The target is the UPF0235 protein SAMN02745702_02688 from Desulfovibrionaceae. Its site is a surface of beta strands with an adjoining loop, and the binder is a 113-residue nanobody.

Target sequence: MPLPEYAKQHDSEHWTLDVWVQPGAKKSQVEGLHDGCLKIRLMAPAVENKANKALVAFIAKELSLKKNKVQIFRGEKNRRKTVMVEAGAEPSWPV

Starting binder: QVQLQESGGGLVQPGGSLRLSCAASGTTLKNSFLGWYRQAPGKERELVASISDGSSTAYAESVEGRFTISRDNVKNTLYLQMNSLKPEDTAMYYCRDFDRESWGQGTQVTVSS

Backbone model:
Amino acid sequence: MPLPEYAKQHDSEHWTLDVWVQPGAKKSQVEGLHDGCLKIRLMAPAVENKANKALVAFIAKELSLKKNKVQIFRGEKNRRKTVMVEAGAEPSWPV
Amino acid sequence: QVQLQESGGGLVQPGGSLRLSCAASGTTLKNSFLGWYRQAPGKERELVASISDGSSTAYAESVEGRFTISRDNVKNTLYLQMNSLKPEDTAMYYCRDFDRESWGQGTQVTVSS
């Protein structure tokens, strides 16, 4: 099956997602695509540590993974981030 | 043209230590998402350690607390410090640049008494 434009598989248990994060939202939600990235509005202040922690929790919930299986590996200080996930099977992609 | 060259493997007794190196040419590792994989005979390659462009690190549960990944941007080299080695750590170890989907040729680590 083809992966979404924002997702790439690196081995049998690891995928990355390119995400575009907009903090300061009233609720966290997937908002479609932005420039090939999964656009996420995040209910968190625009403070790096809090926004990143909220992003990890949100993605873990969306993909039904434990939080320790989700880590930001690129762009920790940028809106555009790359997130790696570890899973036993291909995740169910939000869009 | 990006090339990755691993070194530092060898034969070591259980409890011993080794430091693997991965030298890069044709690119800088400074902004790269990098990792170390290993492959034991008859098994799939597995990711054992990774380091983000911001130098955040992650480890497989089987090596956490014993292995340390690091990057030297001046020498353009990725390292894996392996301590408290066990026979189950015996494998060919590969450096990977996730951004360029590049692999090195590997360096053998053998842990045997």
């Amino acid at each position: 099956m083809p992966l979404p434009e924002y997702a790439k598989q690196h081995d049998s248990e690891h995928w990355t997602l390119d995400v575009w994060v907009q903090p300061g939202a009233k609720k966290s939600q997937v908002e479609g695509l932005h420039d090939g990235c999964l656009k996420i509005r995040l209910m968190a202040p625009a403070v790096e540590n809090k926004a990143n922690k909220a992003l990890v929790a949100f993605i873990a919930k969306e993909l039904s993974l434990k939080k320790n299986k989700v880590q930001i590996f690129r762009g920790e200080k940028n809106r555009r981030k790359t997130v790696m996930v570890e899973a036993g099977a291909e995740p169910s992609w939000p869009v | 043209q990006v090339q990755l060259q691993e070194s530092g493997g060898g034969l070591v007794q259980p409890g011993g230590s080794l430091r693997l190196s991965c030298a890069a040419s044709g690119t800088t590792l400074k902004n790269s998402f990098l990792g170390w994989y290993r492959q034991a005979p008859g098994k799939e390659r597995e990711l054992v350690a990774s380091i983000s462009d911001g130098s955040s690190t992650a480890y497989a549960e089987s090596v956490e607390g014993r292995f340390t990944i690091s990057r030297d941007n001046v020498k353009n080299t990725l390292y894996l410090q392996m301590n408290s080695l066990k026979p189950e750590d015996t494998a060919m170890y590969y450096c990977r640049d996730f951004d360029r989907e590049s692999w090195g040729q590997g360096t053998q680590v053998t842990v045997s008494s």

The site presents hydrophobic Phe73 and Met84, along with His10 and the charged Lys8, Asp11, Arg74 and Glu76. The nanobody meets it with its binding loops, CDR1 to CDR3, and some framework. Numbering runs sequentially along each chain and follows no antibody scheme.

All structures and binding changes here are computed predictions, not measurements. Each variant is compared with the parent sequence, the best design so far, and its changes are kept only if it does better.

## Variant 1: S52E and D99R

Which binds more strongly, the parent sequence or a variant with S52E and D99R?

Prediction: The parent sequence. Its Ser52 rests against target Phe73, and its Asp99 forms a salt bridge with target Arg74. The variant cannot be placed reliably. Arginine facing arginine may repel, but either change could be responsible.

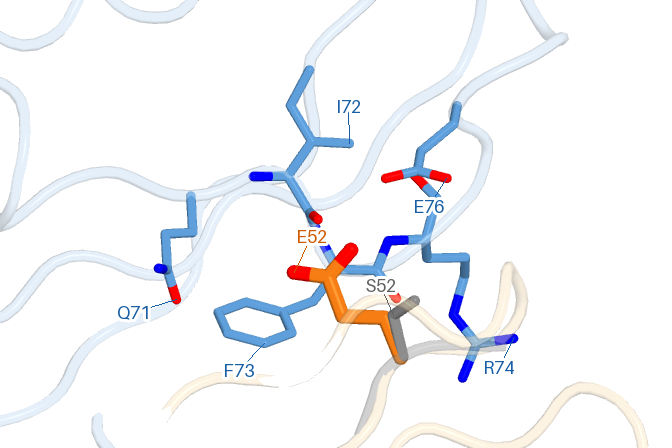
S52E, overlaid on the parent pose near target Phe73 and Arg74, with the old side chain gray, the new one orange and target residues blue. Dashes in these pictures mark polar contacts in a single prediction; the discussion ignores those that don't recur across predictions.

## Variant 2: N31K and F33Y

Are N31K and F33Y likely to harm binding?

Prediction: Yes, probably. In the parent's CDR1, Asn31 makes a backbone hydrogen bond to target Arg74, and Phe33 lies against target Phe73. No dependable pose emerges, so the added charge and the added hydroxyl both remain suspects.

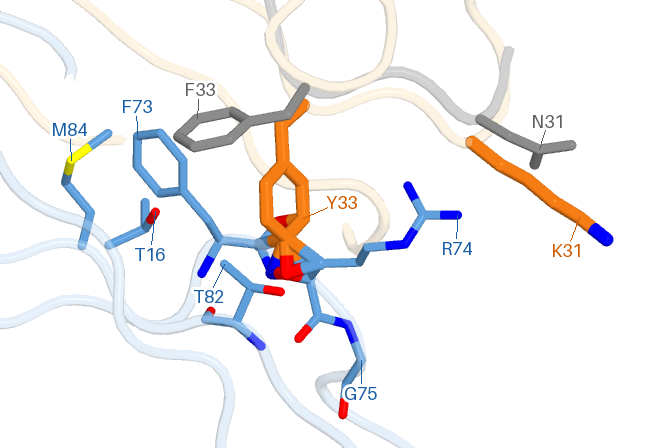
N31K and F33Y beside target Phe73, Arg74 and Thr82.

## Variant 3: F33W and T57H

What happens to binding when the nanobody carries F33W and T57H?

Prediction: It probably stays level. Binder Trp33 keeps the contact with target Phe73 and also reaches His10, Thr16, Thr82 and Met84. Binder position 57, in CDR2, only grazes target Gln71 either way. Touching more residues need not improve a design.

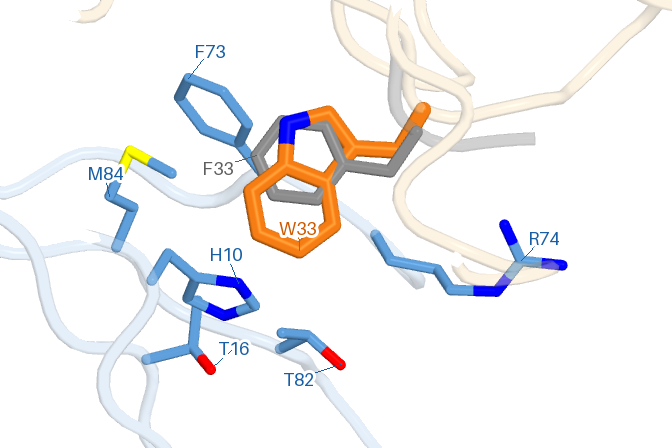
F33W among target His10, Thr16, Phe73, Thr82 and Met84.

## Variant 4: F33V and F98A

How would F33V and F98A alter engagement with the target?

Prediction: They weaken it. The parent's Phe33 meets target Phe73, while its CDR3 Phe98 covers target His10 and Met84. Replacing both rings with smaller groups plausibly removes hydrophobic packing, though the variant's placement is too uncertain to confirm this.

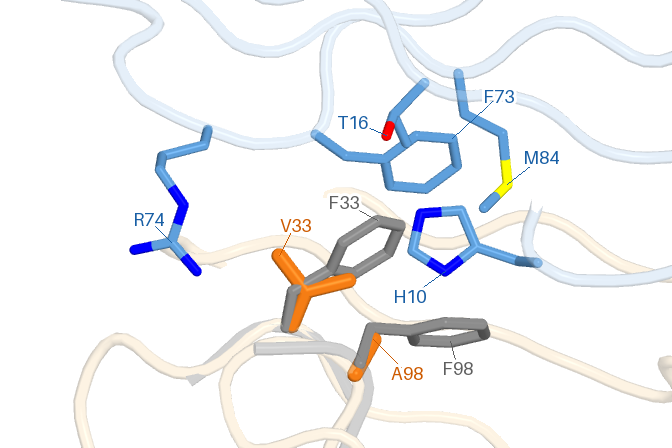
F33V and F98A, overlaid on the parent pose near target His10, Phe73 and Met84.

## Variant 5: S50M and F98Q

Do S50M and F98Q leave binding stronger or weaker?

Prediction: Neither; it looks about equal. Binder Gln98 only brushes target His10 and leaves Met84, but Met50 in CDR2 now reaches that methionine as well as target Phe73, which may compensate. Nearby contacts also shift: binder Tyr37 moves its hydrogen bond from target Asp11 to His10, and binder Asn31 loses its bond to target Arg74.

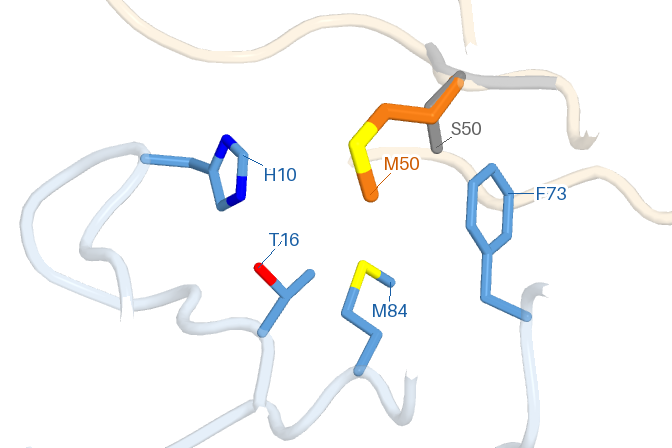
S50M near target Phe73 and Met84, with the parent overlaid on the new pose.

## Variant 6: S32D and F98Q

How does a variant with S32D and F98Q rank against the parent sequence?

Prediction: The parent binds more strongly. Its CDR1 Ser32 hardly meets target Arg74, and the variant has no trustworthy pose. Here the binder loses Phe98 without Met50 to cover target Met84, although the new aspartate could also be costly.

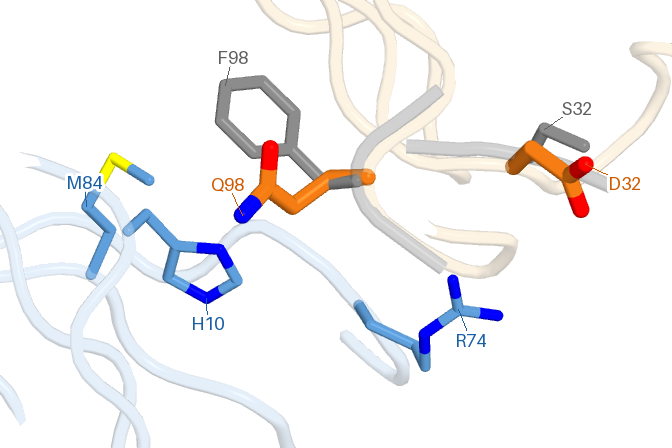
S32D and F98Q, overlaid on the parent pose near target His10, Arg74 and Met84.

## Variant 7: R96Y and F98S

Should we expect R96Y and F98S to hurt binding?

Prediction: Yes, harm is likely. In the parent's CDR3, Arg96 only skims target His10, whereas Phe98 sits against both His10 and Met84. Losing that ring is a plausible cause, but the variant's contacts are uncertain.

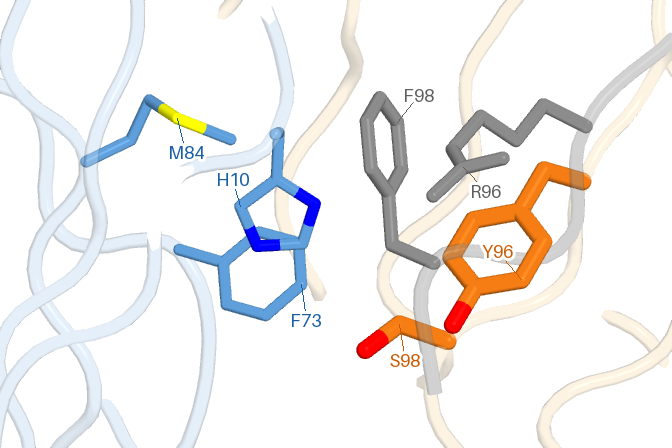
R96Y and F98S near target His10, Phe73 and Met84.

## Variant 8: F33D

What becomes of binding with F33D alone?

Prediction: It probably deteriorates. The binder gives up the ring that meets target Phe73, and no reliable arrangement replaces it. Burying a carboxylate without a partner is costly, which suggests that this position needs a nonpolar surface.

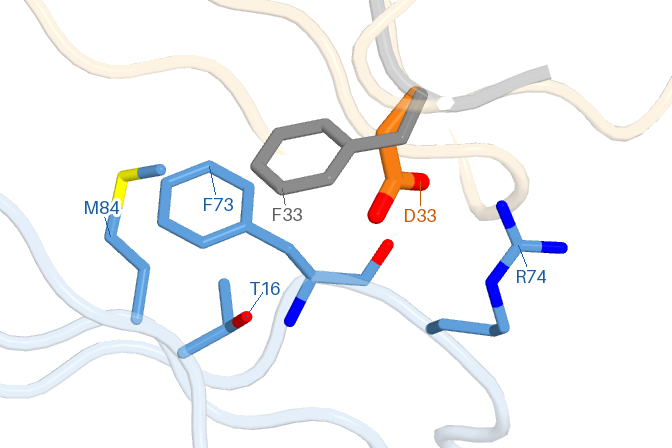
F33D, overlaid on the parent pose near target Phe73 and Arg74.

## Variant 9: S52K and S56F

How would S52K and S56F affect the hold on the target?

Prediction: They loosen it. In the parent's CDR2, Ser52 touches target Phe73 and Ser56 hydrogen-bonds to target Glu76. A phenylalanine side chain cannot make that bond, and lysine adds bulk and charge. With the pose unresolved, either could matter.

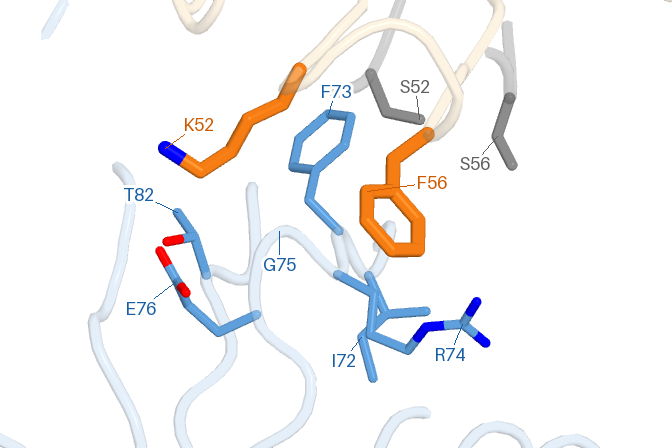
S52K and S56F near target Phe73 and Glu76.

## Variant 10: S50L

Is binding tighter or looser with S50L?

Prediction: About the same. Binder Leu50 keeps serine's contact with target Phe73 and adds Met84. The addition may bring little because binder Phe98 already covers that methionine.

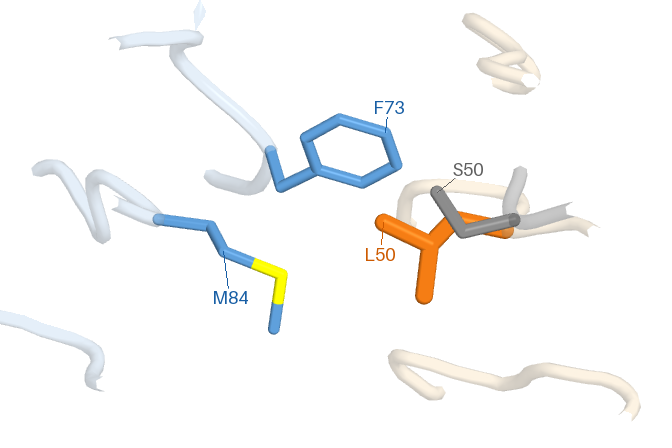
S50L beside target Phe73 and Met84.

## Variant 11: D53E and G54S

Which is the stronger binder, a variant with D53E and G54S or the parent sequence?

Prediction: The variant, by a wide margin. In CDR2, Glu53 keeps aspartate's backbone-to-backbone hydrogen bond with target Phe73 and its packing against Arg74. Longer by one carbon, it adds a salt bridge to target Arg74 and a hydrogen bond to the Gly75 backbone.

Binder Ser54 hydrogen-bonds to target Glu76, which glycine scarcely reaches, while binder Ser56 loses its bond there. Better polar reach probably helps, but neither change is tested alone. This variant becomes the parent sequence.

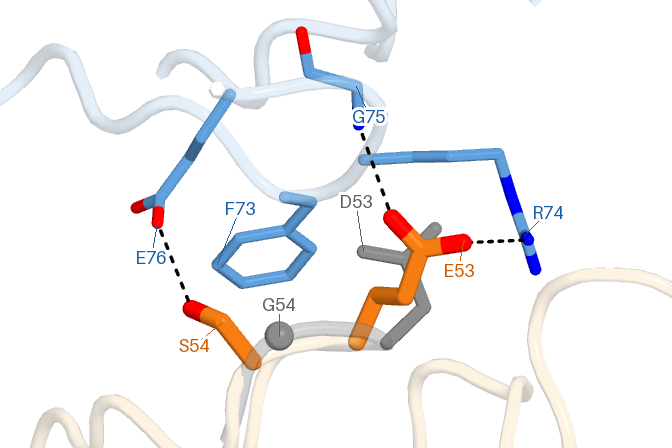
D53E and G54S along target Phe73, Arg74, Gly75 and Glu76.

## Variant 12: S50Y and D99N

Are S50Y and D99N likely to damage binding?

Prediction: Yes, severely. The parent's Ser50 touches target Phe73, and its Asp99 pairs with target Arg74. Asparagine removes the charge for that salt bridge, and tyrosine may crowd a space that accepts leucine or methionine. The variant yields no credible pose to check either idea.

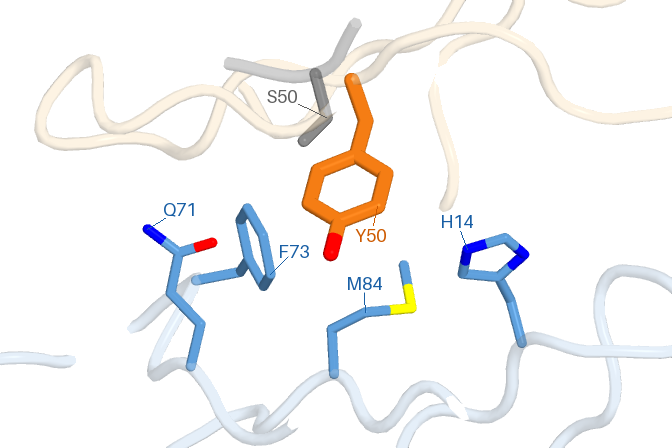
S50Y among target His14, Gln71, Phe73 and Met84.

## Variant 13: S52M

What happens to binding when the binder carries S52M?

Prediction: It probably holds steady. Binder Met52 retains the contact with target Phe73 and adds Gln71. However, target Arg74 loses its hydrogen bond with binder Asn31 and its salt bridge with binder Glu53, and target Glu76 loses its bond with binder Ser54. Gains and losses may cancel.

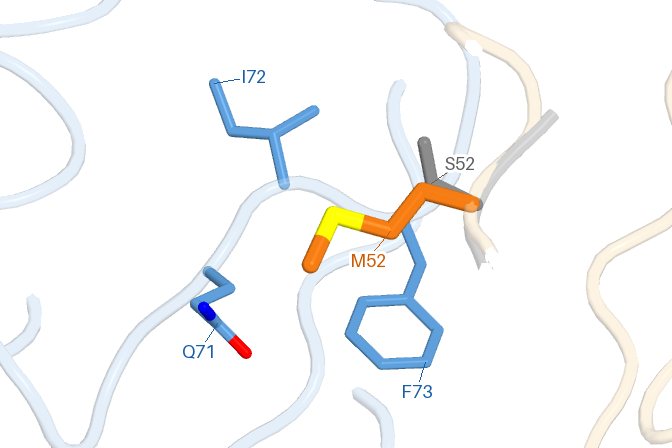
S52M beside target Gln71, Ile72 and Phe73.

## Variant 14: F33L and S50V

How would F33L and S50V change engagement?

Prediction: They weaken it. In the current parent, Phe33 touches target Thr16, Phe73 and Thr82, whereas Leu33 reaches only Phe73. Binder Val50 meets target Phe73 just as serine does. Reduced packing at position 33 may be the cause, though the changes are not separated.

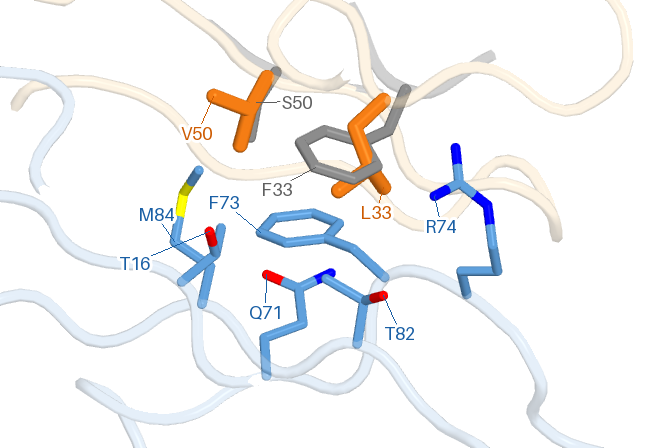
F33L and S50V near target Thr16, Phe73 and Thr82.

## Variant 15: S52F and F98S

With S52F and F98S, does the nanobody hold the target more or less tightly than the parent sequence does?

Prediction: Much less tightly. The parent's Ser52 meets target Phe73, and its Phe98 covers target His10 and Met84. The variant has no convincing placement. Uncovering that patch would fit earlier results, but the new ring at position 52 may also interfere.

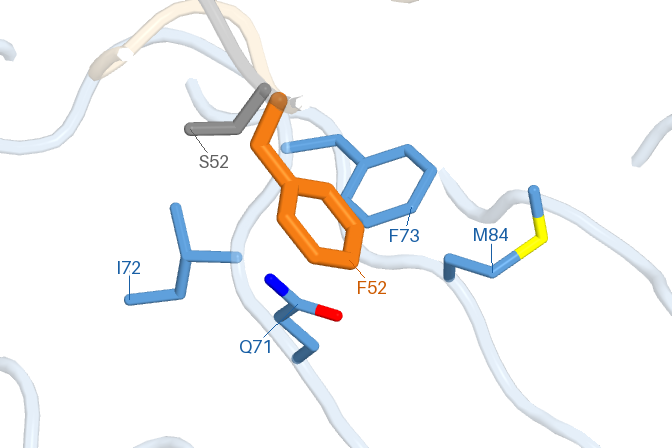
S52F, overlaid on the parent pose near target Gln71 and Phe73.

## Variant 16: N31G and F33I

Set N31G with F33I against the parent sequence: which binds more strongly?

Prediction: The variant appears stronger. Binder Gly31 keeps the backbone hydrogen bond to target Arg74, which needs no side chain. Binder Ile33 stays against target Phe73 and trades Thr16 and Thr82 for Arg74. Isoleucine's branched shape or glycine's flexibility may improve the fit, but the contacts do not settle which. Both changes enter the parent sequence.

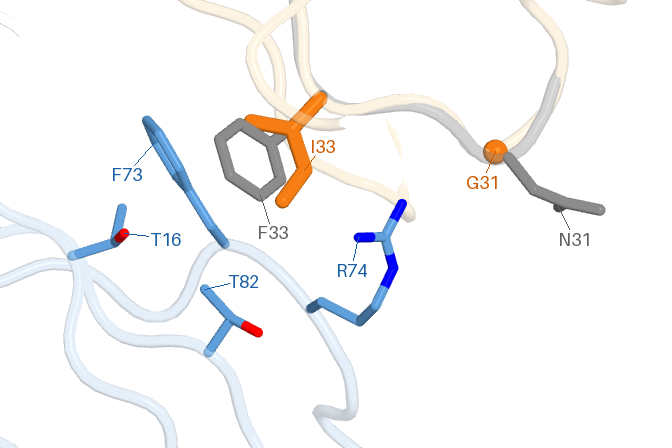
N31G and F33I near target Thr16, Phe73, Arg74 and Thr82.

## Variant 17: F98L

Is F98L likely to be harmful?

Prediction: Yes, very. Binder Phe98 spans target His10, Phe73 and Met84, while Leu98 keeps only His10. Binder Arg96 gains a hydrogen bond to that histidine's backbone, and binder Glu44 loses one to target Ser12. This single change suggests that hydrophobicity is not enough here without the ring's reach.

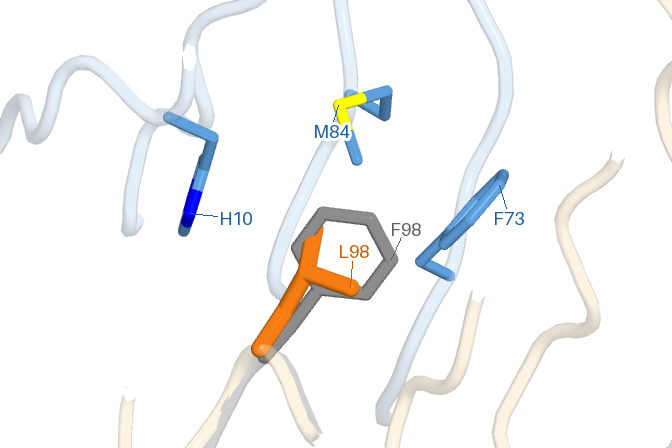
F98L beside target His10, Phe73 and Met84.

## Variant 18: S52G

What does S52G do to binding?

Prediction: Binding probably improves. Binder Gly52 largely gives up serine's contact with target Phe73. Binder Ser56 now lies against that ring and hydrogen-bonds to target Glu76 and the Ile72 backbone. Meanwhile, binder Glu53 loses its salt bridge to target Arg74, binder Phe98 its contact with target Phe73, and binder Glu44 its bond to target Ser12.

Glycine may let CDR2 settle into a better shape. Size alone is an unlikely explanation, since methionine is tolerated here. The change is kept.

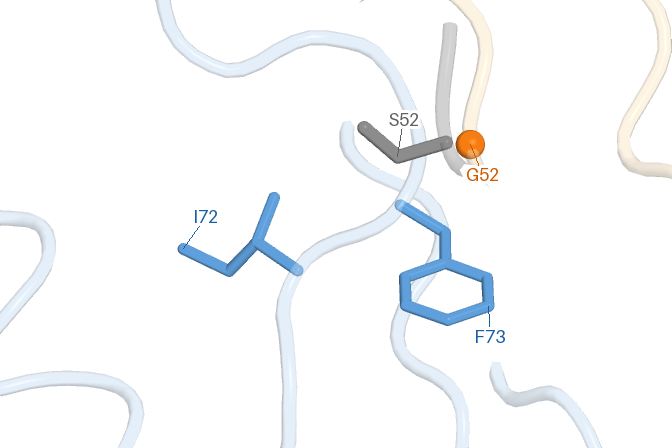
S52G beside target Ile72 and Phe73.

## What the target asks of a binder

The best design is variant 18, which carries N31G, F33I, S52G, D53E and G54S and is predicted to bind far better than the start.

Final sequence: QVQLQESGGGLVQPGGSLRLSCAASGTTLKGSILGWYRQAPGKERELVASIGESSSTAYAESVEGRFTISRDNVKNTLYLQMNSLKPEDTAMYYCRDFDRESWGQGTQVTVSS

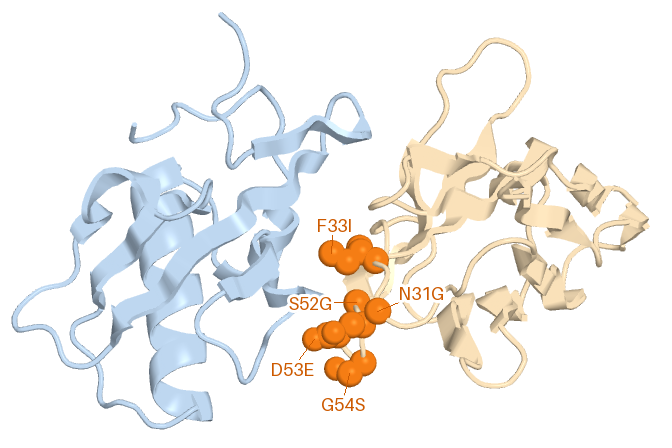
The final complex, with the target pale blue, the binder pale orange and side chains that differ from the start as orange spheres.

The predictions favor nonpolar cover over target Phe73 and Met84. Binder position 33 suits a hydrophobic side chain, with isoleucine, alongside Gly31, faring best. Position 98 favors phenylalanine against target His10 and Met84, and its loss is tolerated only in the variant with Met50. Position 50 accepts serine or leucine about equally.

Along target residues 71 to 76, the predictions favor a flexible, polar CDR2: Gly52, the pair Glu53 and Ser54, and a hydrogen-bonding Ser56, with Glu53 joined backbone to backbone with target Phe73. The best design also keeps salt bridges from binder Asp99 and Glu101 to target Arg74 and Lys8, and framework contacts from Tyr37 and Leu47 to target Asp11 and His14, though none of these four is tested alone.

The clearest things to avoid are aspartate at binder position 33 and leucine at 98. Charged or aromatic residues at 52 and loss of the negative charge at 99 also look unfavorable, although that evidence comes only from paired changes.